# Fitting a nanobody to a phage integrase

A tryptophan sits on a helix of this phage integrase from Pseudomonadota, with leucines and charged residues before it and an aromatic loop beyond. That surface is the target for a series of nanobody mutants.

The target sequence: MALSYVKVRAAQPEIKVYKLADDEGMVLLVHPNGSKYWRLRYRFGGKEKILALGKYSEVSLADARARRDEARKLLAIWKVAPKYFPIMNS

The starting nanobody: EVQLVESGGGLVQPGRSLTLSCAASGFTFRKYHMGWYRQAPGKQRELVAAISKRAKMYADSVKGRFTISRDNAKNSIYLQMNSLRPEDTALYYCAAFSSRRLGYGEYWGQGTQVTVSS

This is the structural model for those sequences.
């Protein structure tokens, strides 16, 4: 379920931290102090991990999605890196 | 002709810092994801940091100590290595990954030696 600009802007702090889901593992974390943070959830080596993508509104929804997409490409490289390196003259 | 040329390696004491540089030529630099690898004697080559236009990732062993950066105007990437430890001793390689073959390193440098010793 994807976020919208309106939903992101309108999200209000609560007593506990909470998360609003976007697509492809990205969430908006809403802190009780009113701060909103973009996070990417991913799995690596059987463990769930979190990558920080920046703070709303310094990083917009569109910018956060761009960062998510680029991070997911890096993650794919990382997952295969030990297996698929070509032999190069050094 | 594609070239990746690493520099900045050397012998340093534990706890000190080094900055590695990698100058690239012969391809459209801004299109490539880039990375730093290292290989210690008797060990497998490992990816320690990777960078795209807007994202960075690090191996757990260097997170918080190493910072990767890029300068598209200079066709260069850098690795700032702080709080160096003897286990960081390795030959460090710069690499370029194409979006055409995800997970496949297209170009590699010759490497620059980093030695962390008392």
């Amino acid at each position: 379920m994807a976020l919208s600009y309106v939903k992101v802007r309108a999200a209000q702090p609560e007593i506990k931290v909470y998360k609003l889901a976007d697509d492809e593992g990205m969430v908006l974390l809403v802190h009780p102090n009113g701060s909103k943070y973009w996070r990417l959830r991913y799995r690596f080596g059987g463990k769930e991990k979190i990558l920080a993508l920046g703070k709303y509104s310094e990083v917009s929804l569109a910018d956060a999605r761009a960062r998510r997409d680029e991070a997911r490409k890096l993650l794919a490289i990382w997952k295969v890196a030990p297996k698929y390196f070509p032999i190069m003259n050094s | 002709e594609v070239q990746l040329v690493e520099s900045g390696g050397g012998l340093v004491q534990p706890g000190r810092s080094l900055t590695l540089s990698c100058a690239a030529s012969g391809f459209t630099f801004r299109k490539y994801h880039m990375g730093w690898y290292r290989q210690a004697p008797g060990k497998q080559r490992e990816l320690v940091a990777a960078i795209s236009k807007r994202a960075k990732m690090y191996a757990d062993s260097v997170k918080g100590r190493f910072t990767i950066s890029r300068d598209n105007a200079k066709n260069s990437i850098y690795l700032q290595m702080n709080s160096l430890r003897p286990e960081d001793t390795a030959l460090y390689y710069c690499a370029a990954f194409s979006s055409r073959r995800l997970g496949y390193g297209e170009y590699w440098g010759q490497g620059t030696q980093v030695t962390v010793s008392s």

All structures and outcomes here are computed from models of the interface, rather than measured. Each mutant is compared with the incumbent, the best design so far. Mutations are always in the binder, and numbering runs sequentially along each chain rather than following an antibody scheme.

## 1. Tyr58 to Leu

Tyr58, in CDR2, only grazes the target's Trp78. Is a leucine here cause for concern? No, predicted binding stays about the same, and the incumbent stands. Leucine makes equally little contact.

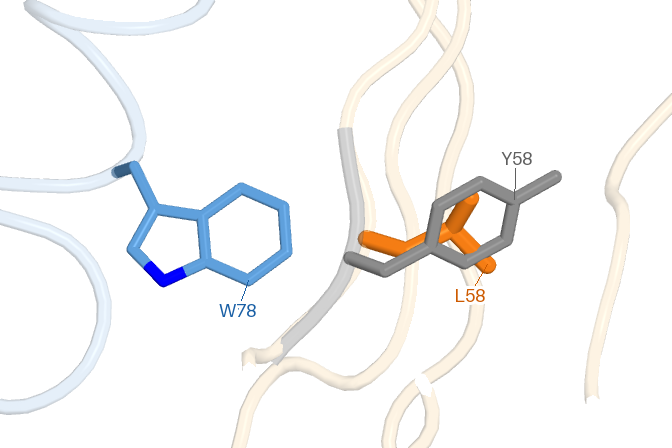
Tyr58 to Leu, with the old side chain gray, the new one orange and the target's Trp78 blue. In every panel, a dashed line is a polar contact in that particular model; some don't hold up in repeat predictions, and the text doesn't count them.

## 2. Gly105 to Tyr

Gly105, in CDR3, brushes the target's Pro86. Does tyrosine weaken or strengthen the association? The model says it weakens it, so glycine stays. No reliable bound arrangement emerges, leaving the cause unclear.

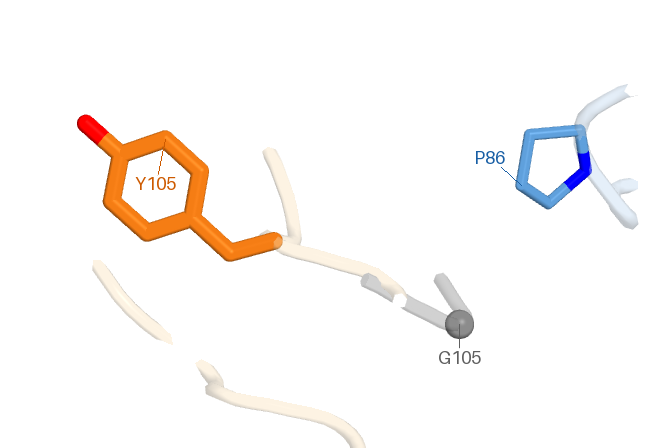
Gly105 to Tyr, overlaid on the incumbent's pose beside target Pro86.

## 3. Ala50 to Trp and Tyr58 to Phe

In CDR2, Ala50 rests against the target's Trp78, which Tyr58 hardly reaches. How would binding shift with tryptophan and phenylalanine in their places? It is predicted to weaken greatly, and the model cannot place the binder with confidence. Crowding at position 50 is plausible, though neither mutation is tested alone.

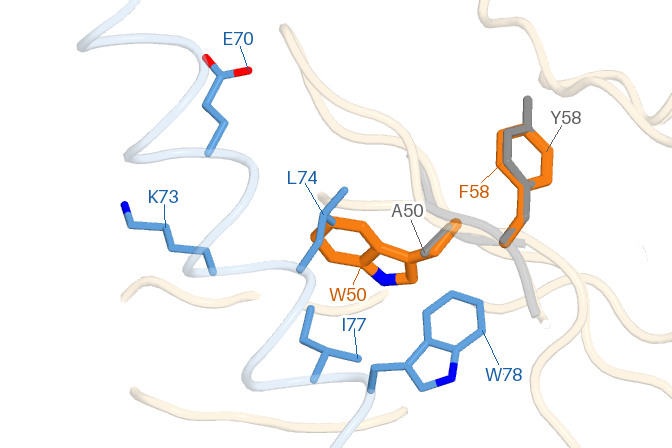
Ala50 to Trp and Tyr58 to Phe, overlaid on the incumbent's pose near target Leu74, Ile77 and Trp78.

## 4. Ala50 to Val and Tyr58 to Met

Is binding preserved, improved or reduced when those same neighbours of target Trp78 become valine and methionine? It is roughly preserved in the prediction, and neither mutation is kept. Val50 reaches the target's Leu74 as well as Trp78, while Met58 stays peripheral. A small branched side chain apparently fits at 50.

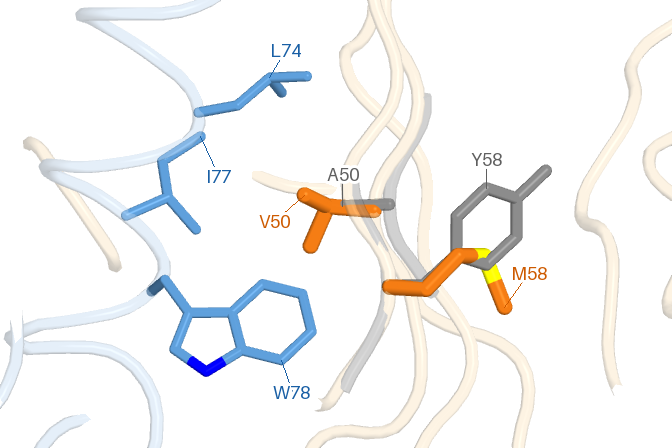
Ala50 to Val and Tyr58 to Met, with target Leu74, Ile77 and Trp78.

## 5. Ala50 to Thr

Ala50 offers the target's Trp78 just a methyl group. Should we worry about swapping in threonine? No, predicted binding improves, and this mutant becomes the incumbent.

Thr50 keeps the packing and adds a hydrogen bond to Trp78, whose ring NH can donate to a hydroxyl. That probably helps, as may new contacts from framework residues Tyr37 and Arg45 to the target's Pro86.

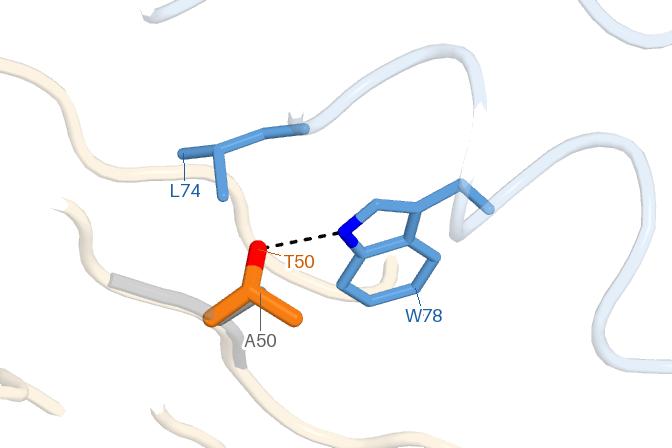
Ala50 to Thr, with target Leu74 and Trp78.

## 6. Arg54 to Tyr

Arg54, in CDR2, lies against the target's Ala66, Arg67 and Glu70, holding Glu70 through a salt bridge and a backbone hydrogen bond. Does tyrosine loosen or tighten the association? It is predicted to loosen it. Tyr54 retains the backbone bond but loses Ala66 and the salt bridge, suggesting that the positive charge matters.

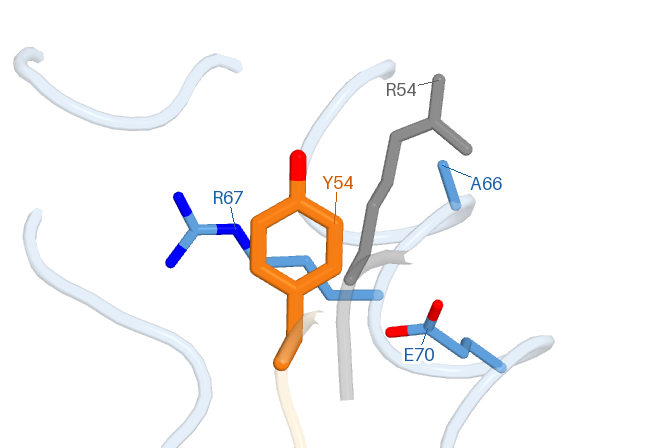
Arg54 to Tyr, with target Ala66, Arg67 and Glu70.

## 7. Thr50 to His

Thr50 both touches and hydrogen-bonds to the target's Trp78. How would binding respond to histidine? It would be expected to fall sharply, and the modelled complex is uncertain. Histidine can form hydrogen bonds too, but its ring is probably too large for this space.

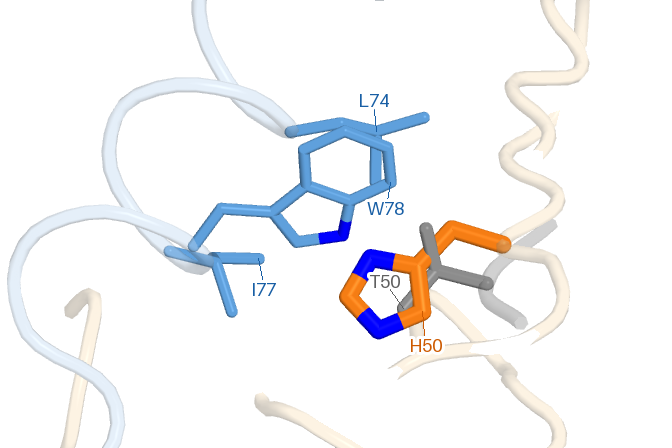
Thr50 to His, with target Leu74, Ile77 and Trp78.

## 8. Met57 to Tyr

Met57, in CDR2, nestles among the target's Tyr42, Leu74, Leu75 and Trp78. Is binding maintained, improved or reduced with tyrosine? It is greatly reduced in the model, which finds no convincing placement. Flexible methionine may follow this hydrophobic hollow in a way that a rigid ring cannot.

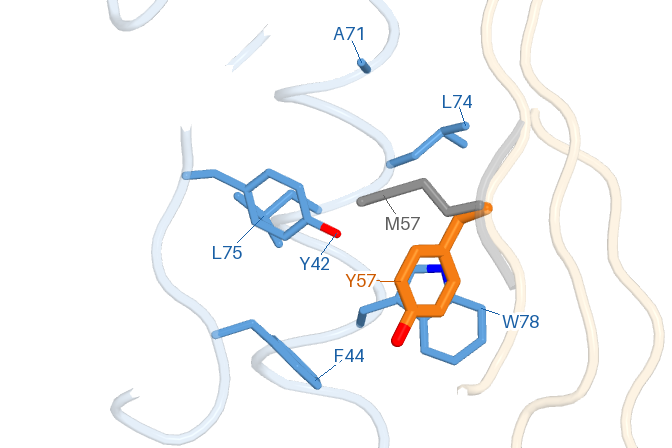
Met57 to Tyr, overlaid on the incumbent's pose among target Tyr42, Leu74, Leu75 and Trp78.

## 9. Lys53 to Leu and Arg54 to Trp

Both CDR2 residues make backbone hydrogen bonds to the target's Glu70, and Arg54 adds its salt bridge. Is replacing them with leucine and tryptophan a risk? Yes, computed binding is far worse.

The binder's Leu53 scarcely meets Glu70. Trp54 hydrogen-bonds to that glutamate but leans on the target's Leu51, Leu53 and Arg67. Losing the salt bridge and both backbone bonds probably hurts, though the blame cannot be divided between the mutations.

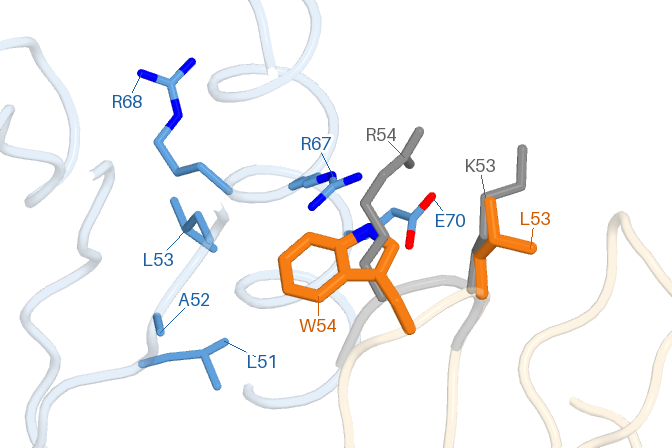
Lys53 to Leu and Arg54 to Trp, with the old binder overlaid on the new pose near target Leu51, Leu53, Arg67 and Glu70.

## 10. Tyr58 to Ile

Tyr58 still only skims the target's Trp78. Does isoleucine weaken or strengthen binding? Neither, by the prediction, so tyrosine remains. Ile58 is just as marginal, and the contacts gained and lost elsewhere bring no clear net change.

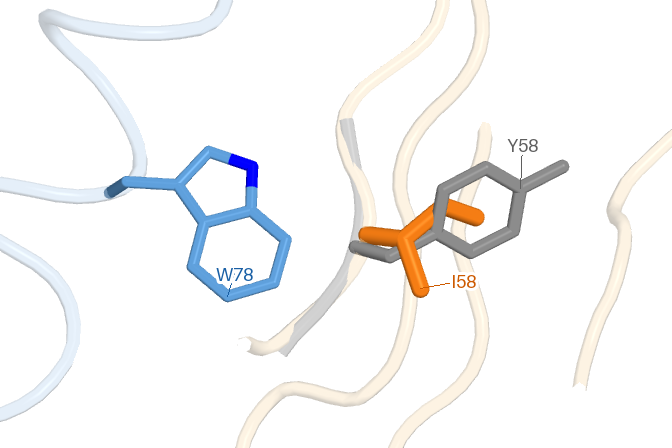
Tyr58 to Ile, with target Trp78.

## 11. Ser52 to Lys

Ser52, in CDR2, hydrogen-bonds to the target's Glu70 and sits against both it and Leu74. How would binding shift with lysine? The prediction is a steep decline, with no dependable pose. Despite the nearby glutamate, a long, charged side chain may lack room or be repelled by the target's Lys73.

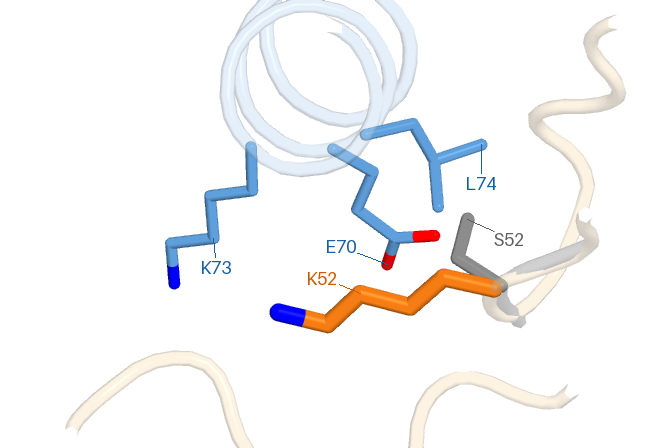
Ser52 to Lys, overlaid on the incumbent's pose near target Glu70, Lys73 and Leu74.

## 12. Ser52 to Phe and Leu102 to Asp

Ser52 meets the target's Glu70 and Leu74, while Leu102 in CDR3 touches target Ala76. Is binding preserved, improved or reduced with phenylalanine and aspartate? It is predicted to be reduced.

Phe52 adds contact with target Lys73, but Glu70 loses its hydrogen bonds to binder positions 52 and 53. Asp102 finds no steady partner. Either mutation could account for the decline.

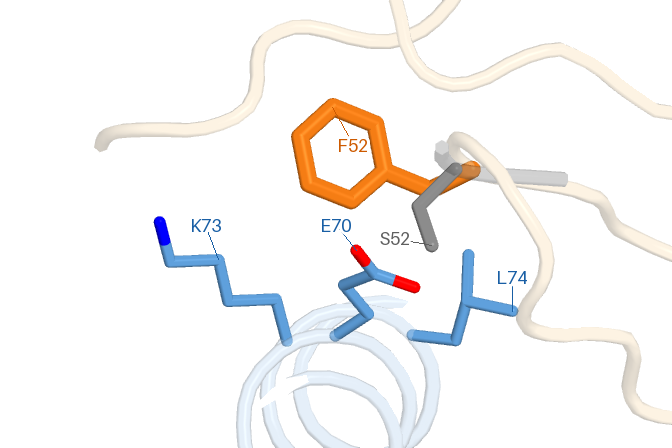
Ser52 to Phe, with target Glu70, Lys73 and Leu74.

## 13. Arg54 to Phe

Arg54 pairs its charge with the target's Glu70. Should phenylalanine give us pause? Yes, binding is predicted to worsen. The ring still touches target Arg67 and Glu70, but the salt bridge and backbone hydrogen bond are gone. As with tyrosine, aromatic packing seems a poor substitute for charge pairing.

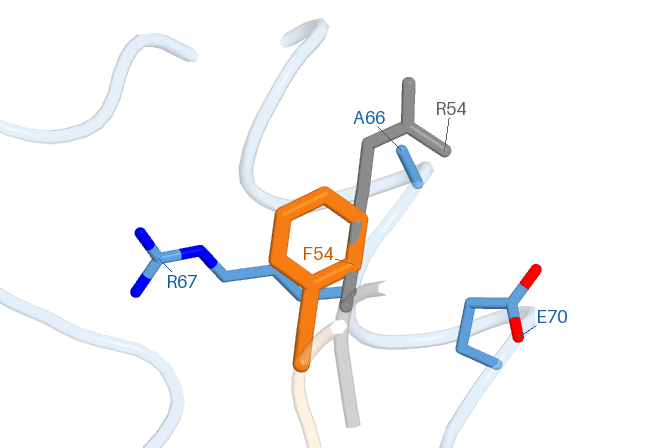
Arg54 to Phe, with target Ala66, Arg67 and Glu70.

## 14. Ala59 to Ser

Ala59, in CDR2, also flanks the target's Trp78. Does serine weaken or strengthen the association? It does neither in the model, and alanine stays. Ser59 makes the same contact, with no hydrogen bond to the target from its hydroxyl.

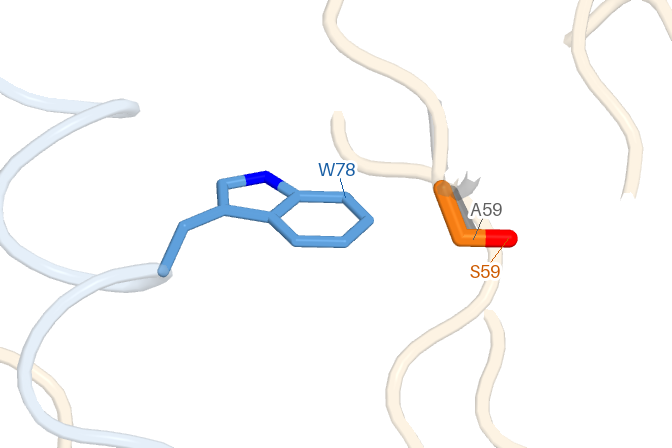
Ala59 to Ser, with target Trp78.

## 15. Ala55 to Lys and Lys56 to Tyr

In CDR2, Ala55 rests on the target's Glu70 and Ala71, while Lys56 grazes target Leu51 and Leu74. How would binding change with lysine at 55 and tyrosine at 56? It would be expected to weaken severely. The binder's placement becomes uncertain, so crowding against the helix is only a guess, and either mutation could be responsible.

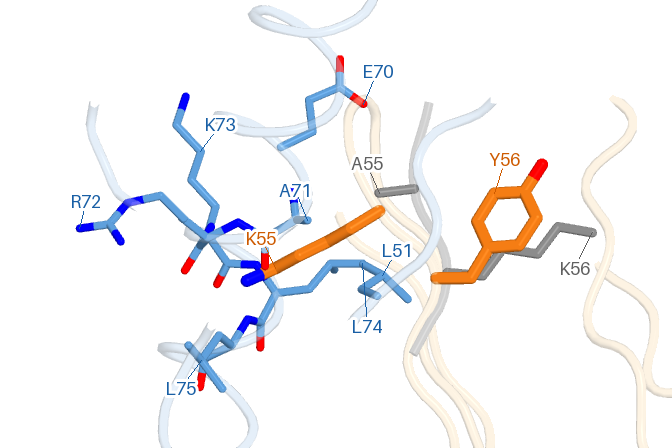
Ala55 to Lys and Lys56 to Tyr, overlaid on the incumbent's pose near target Leu51, Glu70, Ala71 and Leu74.

## 16. Ser52 to Ala and Ala55 to Val

Ser52 hydrogen-bonds to the target's Glu70, and Ala55 touches that glutamate and neighbouring Ala71. Is binding preserved, improved or reduced with alanine at 52 and valine at 55? It is improved in the prediction, and both mutations join Thr50 in the incumbent.

Ala52 gives up the hydrogen bond but keeps its packing. Val55 extends to the target's Arg67 and Leu74 and makes a backbone hydrogen bond to Glu70, while the binder's Lys53 loses its own. A snugger fit along the helix may explain the gain, which belongs to the pair.

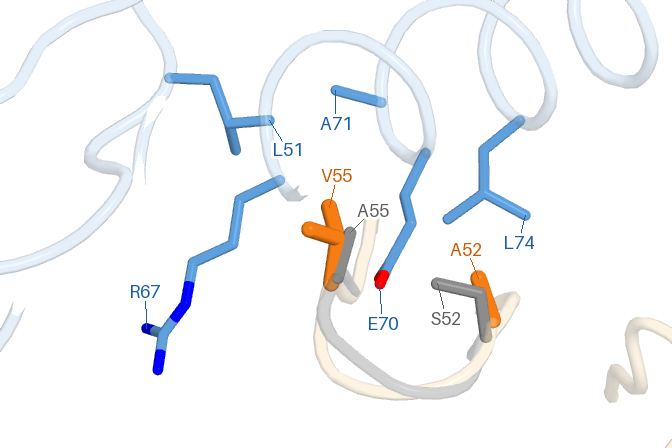
Ser52 to Ala and Ala55 to Val, with target Arg67, Glu70, Ala71 and Leu74.

## 17. Thr50 to Ser

Thr50 holds the target's Trp78 through packing and a hydrogen bond. Is trimming it to serine anything to worry about? Yes, modelled binding worsens, so threonine stays. Ser50 keeps both interactions, so its contacts do not explain the loss. Threonine's extra methyl may fill space or steady the hydroxyl.

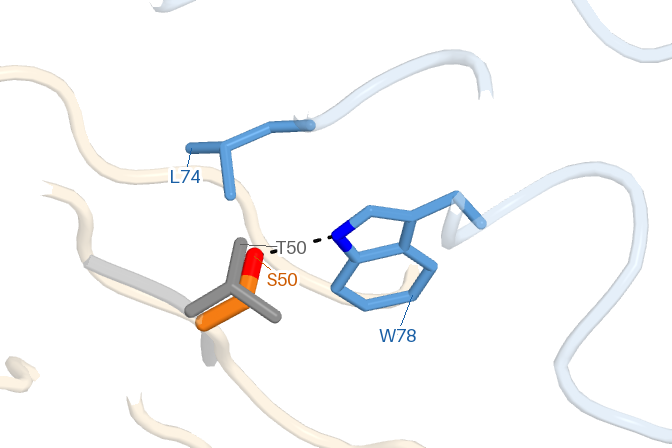
Thr50 to Ser, with target Leu74 and Trp78.

## 18. Gly105 to Phe

Gly105 now lightly brushes the target's Tyr84 and Pro86. Does phenylalanine weaken or strengthen the association? It is predicted to strengthen it, and the mutation is kept.

Phe105 settles against target Ala81, Tyr84, Phe85 and Pro86. The binder's Tyr104 gains a hydrogen bond to Tyr84, and its Arg45 gains one to the backbone of Pro86. Covering this hydrophobic loop probably helps. Tyrosine fared worse here, but in the starting design, so either its hydroxyl or the different background could be the reason.

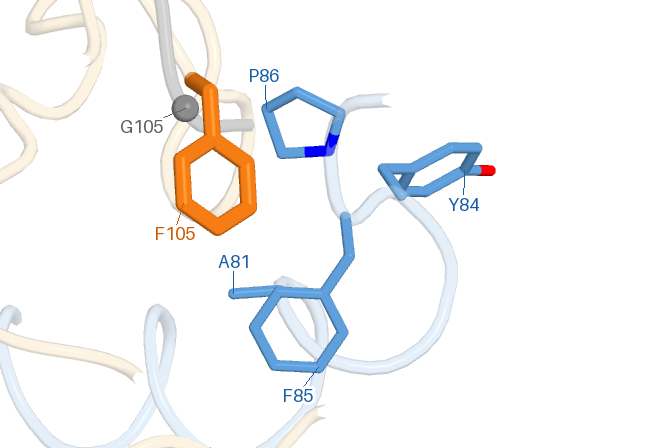
Gly105 to Phe, with target Ala81, Tyr84, Phe85 and Pro86.

## What this target wants

The best design overall carries Ala50 to Thr, Ser52 to Ala, Ala55 to Val and Gly105 to Phe. It is predicted to bind far better than the start, with a confidently modelled interface.

Its sequence: EVQLVESGGGLVQPGRSLTLSCAASGFTFRKYHMGWYRQAPGKQRELVATIAKRVKMYADSVKGRFTISRDNAKNSIYLQMNSLRPEDTALYYCAAFSSRRLGYFEYWGQGTQVTVSS

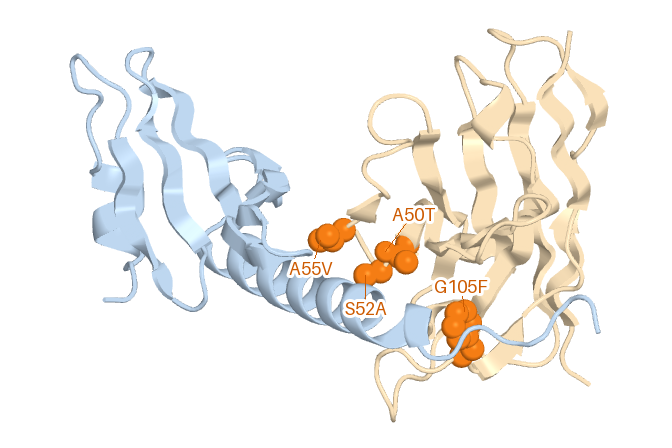
The final complex, with the target pale blue, the binder pale orange and side chains that differ from the start as orange spheres.

Along the target's helix, the predictions favor a compact, close-fitting CDR2. That means threonine at 50 to pack against and hydrogen-bond to target Trp78, flexible methionine at 57 for the hydrophobic hollow, and alanine at 52 together with valine at 55. Arginine at 54 supplies the charge opposite target Glu70. With those in place, phenylalanine at 105 covers the loop from target Tyr84 to Pro86.

Binder position 58 appears tolerant, and 59 accepts alanine or serine. The predictions argue against rings at 50 or 54, tyrosine at 57, lysine at 52 and shrinking Thr50 to serine. In these models, added bulk pays off only where the target's surface has room for it.